# Antibody variants against a Lachnospiraceae HPr domain-containing protein

The target, an HPr domain-containing protein from Lachnospiraceae: METVKISIPDSEAVNDFVNKTSSFSFDLNLGRGSRIVDAKSFLGVLFLGIGNVCDLSAPKEYMHLVEEKLGEYVVKSASKAS

The starting antibody Fv, numbered sequentially along each chain: VH: QVQLKESGPGLVAPSQSLSITCTVSGFSLTSHDVNWVRQPPGKGLEWLGMIFAFGVTAYNSALKSRLSISKDNSKSQVFLKMNSLHTDDTARYYCARTFRASLDYWGQGTTLTVSS VL: DIQMTQSPASLSASVGETVTITCRASGNIYGLLAWYQQKQGKSPQLLVYYSSKLADGVPSRFSGSGSGTQYSLKINSLQPEDFGSYYCQHRYDPTLTFGGGTKLEIK

Here is the predicted structure of the unmutated complex.
């Protein structure tokens, strides 16, 4: 499992995000601190993720698909590639 | 065309409660979030809180005990209630729509004066 | 909550000059920063979102940049209509915080 940082900035984005995650055949988790929810769960994403920067986890072999389809939600990391 | 318009009482006595209505058009309250922001005369902007499309609310922590935000989706109205008013609450009150962690459309604002 | 420190508080400049306004966050905000222009007696107007994306209808002489905790709004070749107040804003953990504002005045 690998992680990428994401932001789901508003309610319109929650709908779009969950529609996209629900199309994947593999599991995705959304985490913030010690809390983890299913990234395909509308209520989980709404209550954990909206307005916050979260960690999206997916299998390493599928991370390229995550970045392709959900790229608009991937945030710049100040501490990563510079 | 997206529009937001605030309406409120204008003048209120200290210790009383404020009720301001934001009427929106050009978008649905079931798909978009609405924020309340105020600006005291000659001062900067202060975010008060918001209501998400799905009904969850968030508030400025310094003001949370006095604020209540609600809405009526069918009337396209968002409501701000503030209790226990002080003269420091004198300001222009705006409602504004969320777009990508920002506020893309603002109402013209309505002025509240808290005076005895 | 993340604090926003905006500088300078006021700035005098002439038409045709280039100015930069800065906003510093007390913690990493991951580029989730917006800039607003407010003319006297009017509502704020969105200029920039996601630190660098121009809102619809905003002239290209405006540009935003930054990452981490440091962000800037640059206005190239100032026009008479650019004078007014400017605010930065971030959103993190559903709250919004505005910077203290910068009043841009004609020299």
């Amino acid at each position: 499992m690998e992680t990428v940082k994401i932001s789901i900035p508003d309610s319109e984005a929650v709908n779009d995000f969950v529609n996209k995650t629900s199309s994947f055949s593999f599991d995705l988790n959304l985490g913030r601190g010690s809390r983890i929810v299913d990234a395909k769960s509308f209520l989980g994403v709404l209550f954990l993720g909206i307005g916050n920067v979260c960690d999206l986890s997916a299998p390493k072999e599928y991370m390229h698909l995550v970045e392709e389809k959900l790229g608009e939600y991937v945030v710049k990391s100040a501490s990563k590639a510079s | 065309q997206v529009q937001l318009k605030e309406s409120g009482p204008g003048l209120v006595a200290p210790s009383q409660s404020l009720s301001i209505t934001c009427t929106v058009s050009g978008f649905s309250l079931t798909s978009h979030d609405v924020n309340w922001v105020r600006q005291p005369p000659g001062k900067g902007l202060e975010w008060l809180g918001m209501i998400f499309a799905f009904g969850v609310t968030a508030y400025n922590s310094a003001l949370k005990s006095r604020l209540s935000i609600s809405k009526d989706n069918s009337k396209s109205q968002v409501f701000l209630k503030m209790n226990s008013l002080h003269t420091d609450d004198t300001a222009r009150y705006y409602c504004a729509r969320t777009f990508r962690a920002s506020l893309d459309y603002w109402g013209q604002g309505t002025t509240l004066t808290v005076s005895s | 909550d993340i604090q926003m420190t905006q500088s300078p508080a006021s700035l005098s400049a002439s038409v045709g000059e280039t100015v930069t306004i800065t906003c510093r966050a007390s913690g990493n905000i991951y580029g989730l920063l917006a800039w607003y222009q407010q003319k006297q007696g009017k509502s704020p107007q969105l200029l920039v979102y996601y630190s660098s994306k121009l809102a619809d209808g905003v002239p290209s002489r405006f540009s935003g940049s930054g990452s981490g905790t440091q962000y800037s709004l640059k206005i190239n070749s100032l026009q008479p209509e650019d004078f007014g107040s400017y605010y930065c804003q971030h959103r993190y953990d559903p709250t919004l915080t505005f910077g203290g504002g910068t009043k841009l005045e004609i020299k």

All structures and binding outcomes here are computed estimates, and none has been measured.

## CDR-H2 and its neighbors

The first design combines heavy-chain F52Y and F54Y with light-chain P94N. F52 rests against target I50, F54 against target S11, F42 and L46, and P94 grazes target G51 and N52. The predicted result is an improvement, making this the baseline. Y52 keeps I50, Y54 keeps L46, and N94 makes only light contact, so the contacts don't explain the gain.

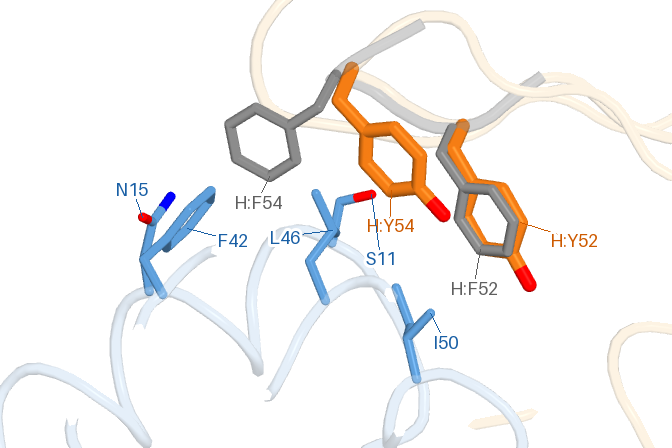
Heavy-chain F52Y and F54Y near target S11, N15, F42, L46 and I50, with old side chains gray, new ones orange and target residues blue. These views use one predicted model apiece and draw its polar contacts as dashes; only those that persist from model to model count as bonds in the text.

Heavy-chain Y54V alters the residue against target L46, and light-chain N28H the one against target A78. From what the model says, the pair likely diminishes binding. V54 still reaches L46, while H28 only brushes target S77. A smaller side chain at 54 may cover less hydrophobic surface, though losing A78 could also matter.

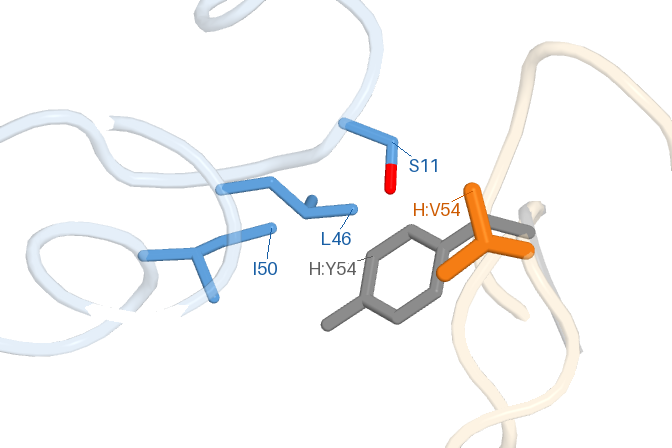
Heavy-chain Y54V beside target S11, L46 and I50.

Next come heavy-chain S31K and Y54F with light-chain D93N. S31 skims target S11 and E12, Y54 meets L46, and D93 forms a salt bridge with target R32. These replacements are predicted to make little difference to binding. K31 stays peripheral, F54 regains S11 and F42, and neutral N93 loses the bridge, so gains and losses may cancel.

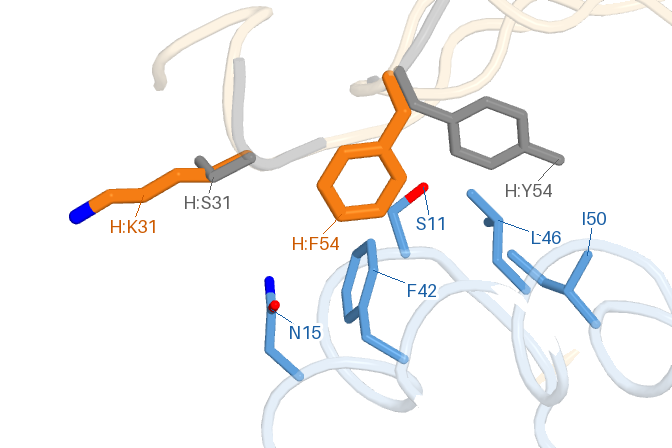
Heavy-chain Y54F and S31K with target S11, N15, F42, L46 and I50.

Heavy-chain V56I lengthens a residue that just reaches target F47, while light-chain R91H replaces a hydrogen-bond donor to the target's P9 backbone. The prediction is an improvement, and both join the baseline. I56 now sits against F47, and light-chain Y92 against target V53. Better hydrophobic contact plausibly outweighs losing the P9 bond and the light-chain D93 salt bridge.

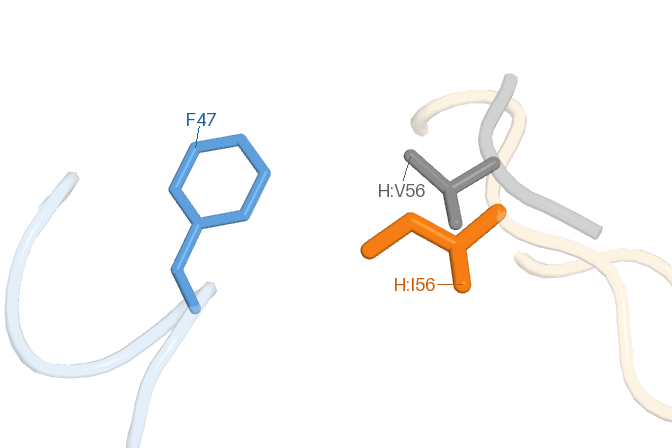
Heavy-chain V56I beside target F47.

## The loops around target S11 and V53

This design makes heavy-chain H32F and light-chain Y30R and Y92Q. H32 hydrogen-bonds to target E12, Y30 lies across target K5, V53 and V75, and Y92 also touches V53. According to the model, binding is likely about the same. F32 touches E12 without bonding, R30 keeps only V53, and Q92 disengages. New polar contacts, including a salt bridge from heavy-chain R100 to target D16, may compensate. The baseline stays.

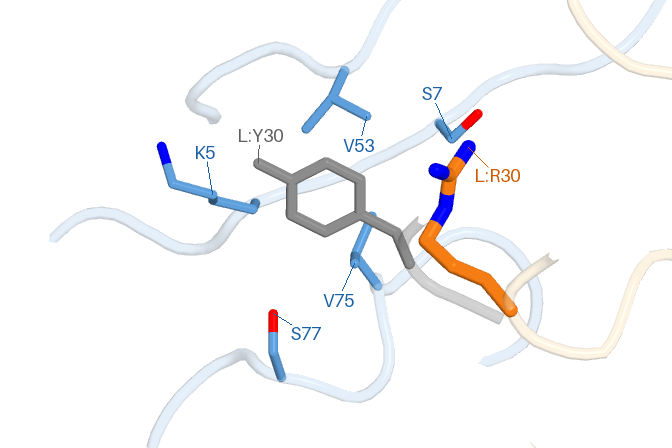
Light-chain Y30R with target K5, S7, V53, V75 and S77.

Heavy-chain Y52F and T98S and light-chain Y30F each trim a side chain. Y52 contacts target I50, T98 contacts D10, and Y30 covers K5, V53 and V75. The trio is expected to impair binding. Both rings keep their partners, but S98 hardly reaches D10. Threonine's methyl group may help fill that space, although the missing tyrosine hydroxyls could contribute too.

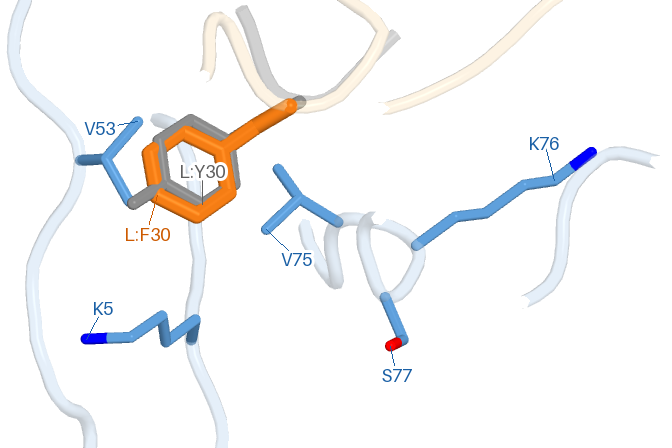
Light-chain Y30F with target K5, V53, V75, K76 and S77.

Heavy-chain H32L and D33Q come with light-chain L32Y. H32 bonds to target E12, D33 hydrogen-bonds to the side chain and backbone of target S11, and L32 leans on target S7. The predicted result is a large regression, with no reliable bound arrangement. Glutamine may be too long for the S11 bonds, or tyrosine too bulky beside S7.

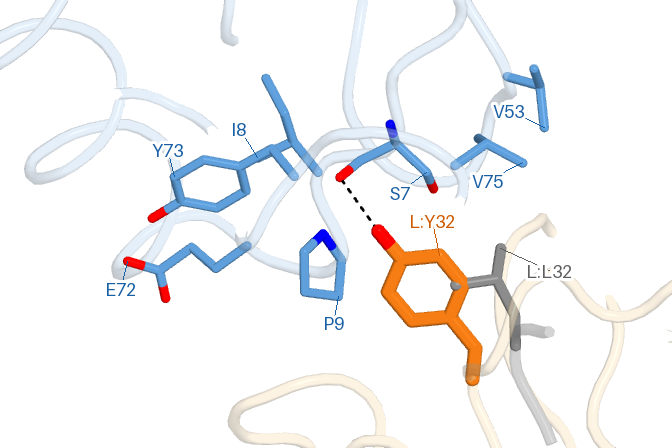
Light-chain L32Y with target S7, I8, P9, V53, E72, Y73 and V75.

Next are heavy-chain Y54R and F99I with light-chain H91K. In this baseline, Y54 covers target S11, F42 and L46 and hydrogen-bonds to N15, while F99 and H91 graze target D10 and P9, respectively. The model predicts much weaker binding. R54 keeps F42 and L46 but loses S11 and N15, and I99 and K91 remain marginal. Heavy-chain H32 also loses target E12, and R100 its salt bridge to D10. A charged side chain may suit the hydrophobic patch poorly.

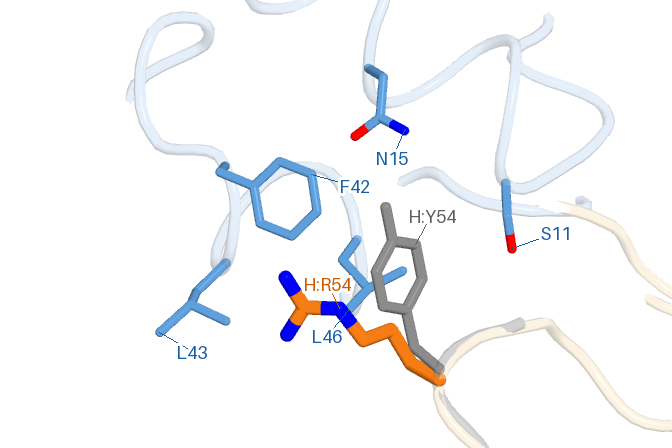
Heavy-chain Y54R with target S11, N15, F42, L43 and L46.

Heavy-chain A53S accompanies light-chain Y30H and H91E. The A53 backbone bonds to target S11, Y30 spans K5, V53 and V75, and H91 brushes P9. Together they are predicted to impair binding severely, and the model cannot place the antibody with confidence. Histidine may cover the valines poorly, or glutamate may be unwelcome near target D10, but there are no dependable contacts to check.

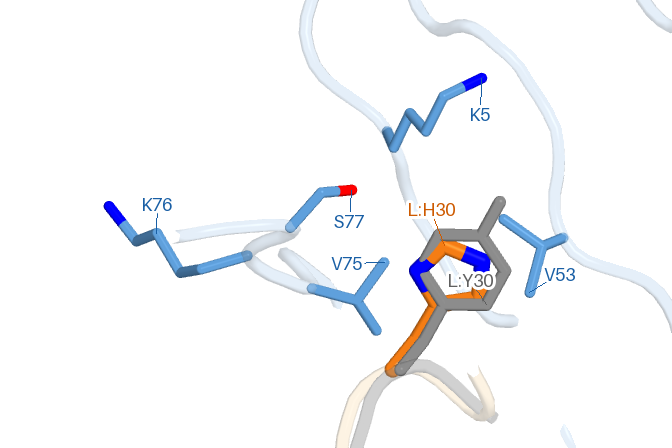
Light-chain Y30H laid onto the earlier design's pose, with target K5, V53, V75, K76 and S77.

Heavy-chain S31K and Y54F and light-chain D93N return on the current baseline. S31 skims target S11 and E12, Y54 bonds to N15, and the D93 backbone bonds to that of G51. The prediction is essentially no change, and none is kept. K31 stays peripheral, F54 retains S11, F42 and L46, and N93 preserves the backbone bond. The ring at 54 seems to matter more than its bond to N15.

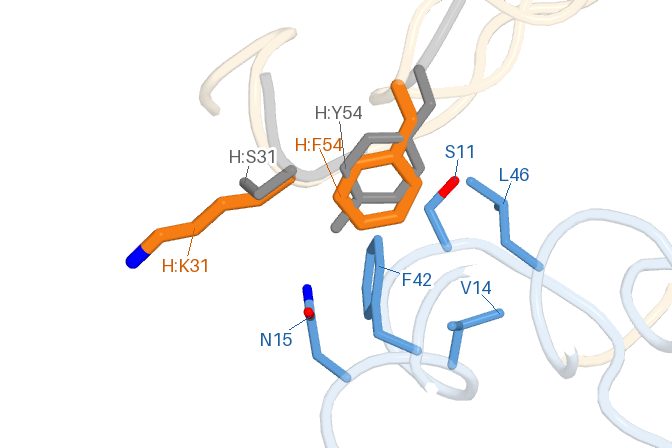
Heavy-chain Y54F and S31K with target S11, V14, N15, F42 and L46.

Heavy-chain D33L replaces the hydrogen-bond partner of target S11, an aspartate that also lies near negatively charged target D10. Light-chain Y30H again alters the ring over K5, V53 and V75. From what the model says, binding likely drops sharply, and no trustworthy complex emerges. Leucine removes the like charge but cannot make the side-chain hydrogen bonds. Y30H appears in an earlier design that also loses its pose, so either replacement could be responsible.

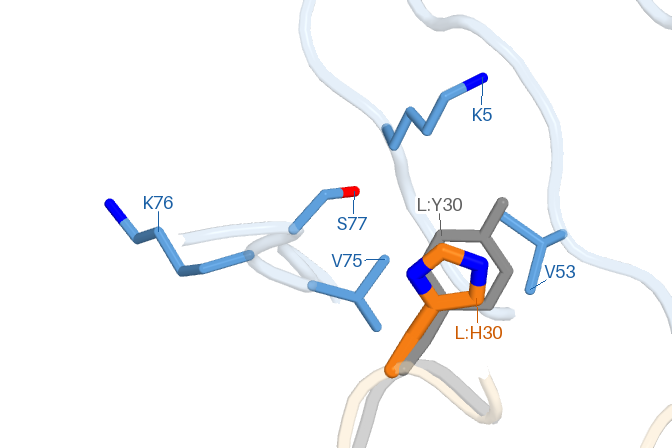
Light-chain Y30H laid onto the earlier design's pose, near target K5, V53, V75, K76 and S77.

## The light-chain edge and CDR-H3

Heavy-chain S31K now comes with light-chain S52D and Y92V. S31 grazes target S11 and E12, S52 has no stable partner, and Y92 rests on target V53. This set is predicted to improve binding and becomes the baseline. D52 forms a salt bridge with target K76, and neighboring light-chain S51 hydrogen-bonds to the same lysine. K31 and V92 touch the target only lightly. The K76 contacts are the likeliest benefit, apparently outweighing lost polar contacts from heavy-chain H32 and R100.

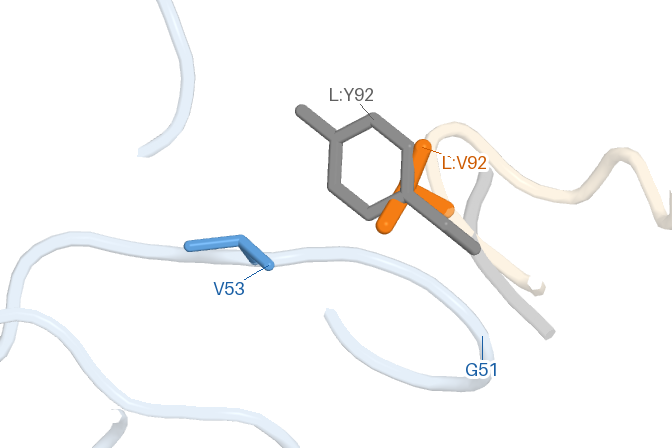
Light-chain Y92V beside target G51 and V53.

Heavy-chain T98V and R100K are joined by light-chain D52W. T98 skims target P9 and D10, the R100 backbone bonds to D10, and D52 pairs with K76. The predicted result is a regression. V98 and K100 preserve their contacts, but W52 finds no partner and light-chain S51 loses K76 too. This supports the inference that the lysine favors an acidic neighbor.

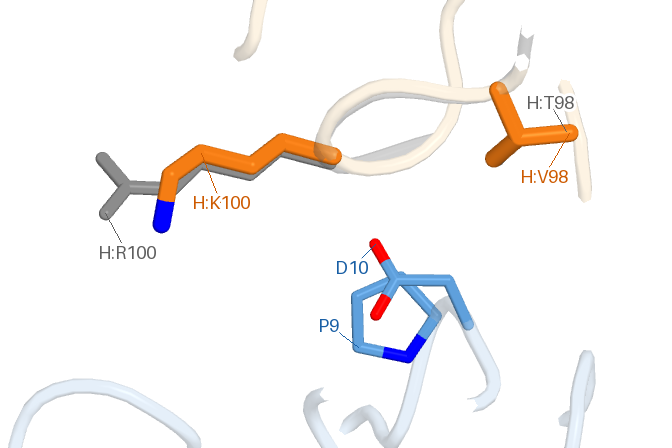
Heavy-chain R100K and T98V with target P9 and D10.

Heavy-chain K31N and A101F change residues in light contact, K31 with target S11 and E12, and A101 with P9. In the model, the pair likely diminishes binding. N31 remains peripheral, while F101 presses against target S7, I8, P9 and G51, and light-chain L32 loses S7. The ring may gain its contacts by crowding out an existing fit.

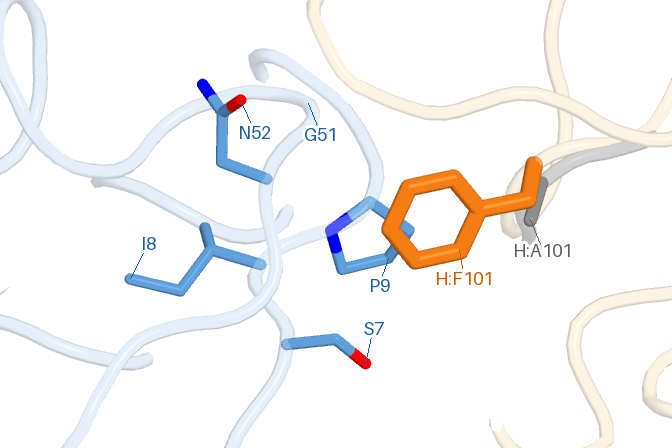
Heavy-chain A101F with target S7, I8, P9, G51 and N52.

The next design makes heavy-chain Y54L, T98Y and A101Y. Y54 covers target S11, F42 and L46, while T98 and A101 lie near P9. These replacements are expected to weaken binding greatly. L54 loses S11. Y98 hydrogen-bonds to the target's P9 backbone, and Y101 to S7 and the I8 backbone, yet light-chain L32 again loses S7. New hydrogen bonds may not repay the cost of fitting bulky rings here.

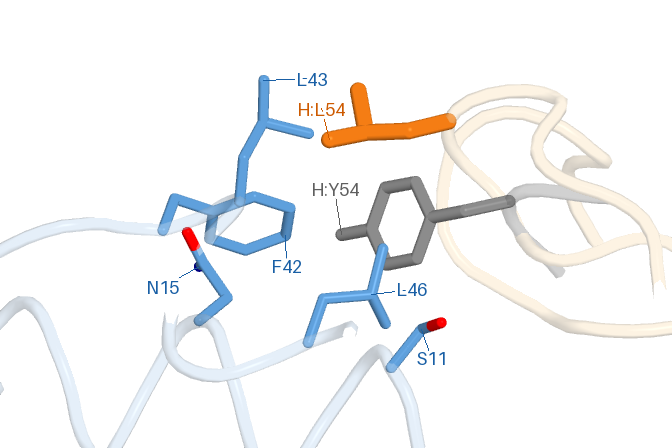
Heavy-chain Y54L with target S11, N15, F42, L43 and L46.

## CDR-H2 and the light-chain loops

Heavy-chain A53G alters a residue whose backbone bonds to target S11, and light-chain T95Q one with no lasting target contact. The prediction is about the same binding, so the baseline stays. G53 keeps the bond, which needs no side chain, and Q95 remains unengaged.

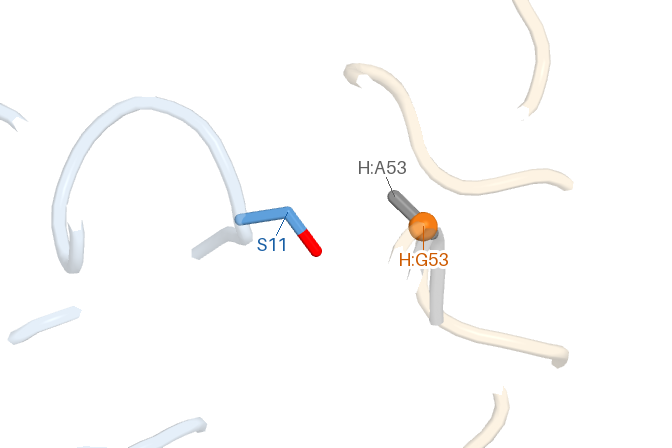
Heavy-chain A53G beside target S11.

Heavy-chain Y52K and I56R come with light-chain Y30L. Y52 rests on target I50, I56 on L46 and F47, and Y30 on K5, V53 and V75. The model predicts far weaker binding. The antibody shifts, all three new residues make only glancing contact, and heavy-chain A53 loses its bond to target S11. Heavy-chain R100 gains salt bridges, but these apparently cannot offset the lost hydrophobic packing.

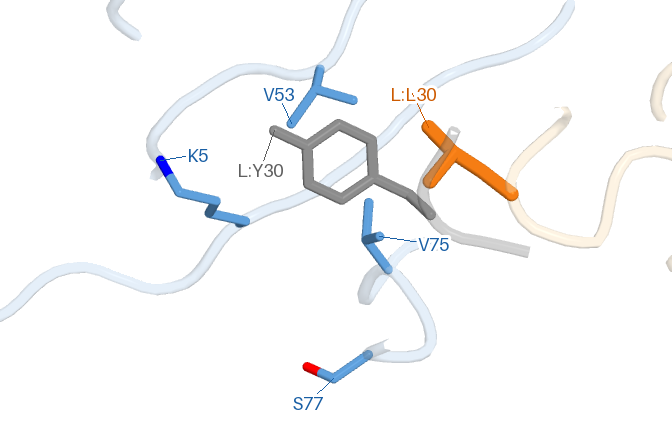
Light-chain Y30L with target K5, V53, V75 and S77.

## What the target wants from a binder

The best design carries heavy-chain S31K, F52Y, F54Y and V56I and light-chain S52D, R91H, Y92V and P94N. It has a confidently modelled interface and is predicted to bind far better than the start.

Its sequence: VH: QVQLKESGPGLVAPSQSLSITCTVSGFSLTKHDVNWVRQPPGKGLEWLGMIYAYGITAYNSALKSRLSISKDNSKSQVFLKMNSLHTDDTARYYCARTFRASLDYWGQGTTLTVSS VL: DIQMTQSPASLSASVGETVTITCRASGNIYGLLAWYQQKQGKSPQLLVYYSDKLADGVPSRFSGSGSGTQYSLKINSLQPEDFGSYYCQHHVDNTLTFGGGTKLEIK

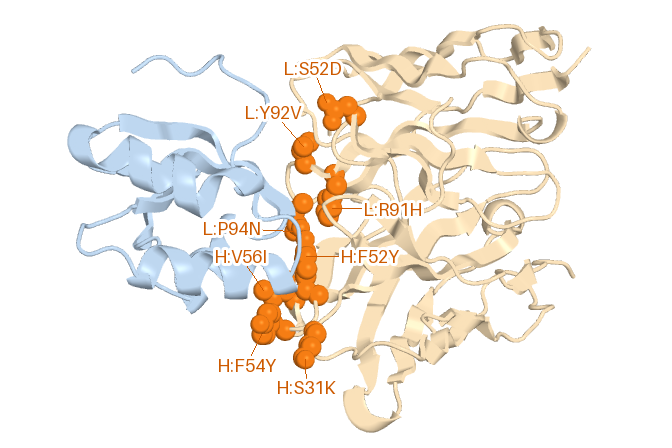
The final complex, with the target pale blue, the binder pale orange and side chains that differ from the start as orange spheres.

Replacements are always made in groups here, so lessons about single positions are inferences. The predictions favor hydrophobic cover for target F42, L46, F47 and I50: tyrosine at heavy-chain 52, tyrosine or phenylalanine at 54, and isoleucine at 56. Around target D10 and S11, they favor keeping heavy-chain D33 and the backbone bonds from positions 53 and 100.

On the light chain, they favor Y30 across target K5, V53 and V75, L32 against S7, and aspartate at 52 for K76. Heavy-chain 31 and light-chain 93 and 95 appear tolerant of the replacements tried.

The predictions argue against positive charges on the hydrophobic patch, aliphatic residues at heavy-chain 54, and large rings in CDR-H3 beside target P9, even when those rings add contacts.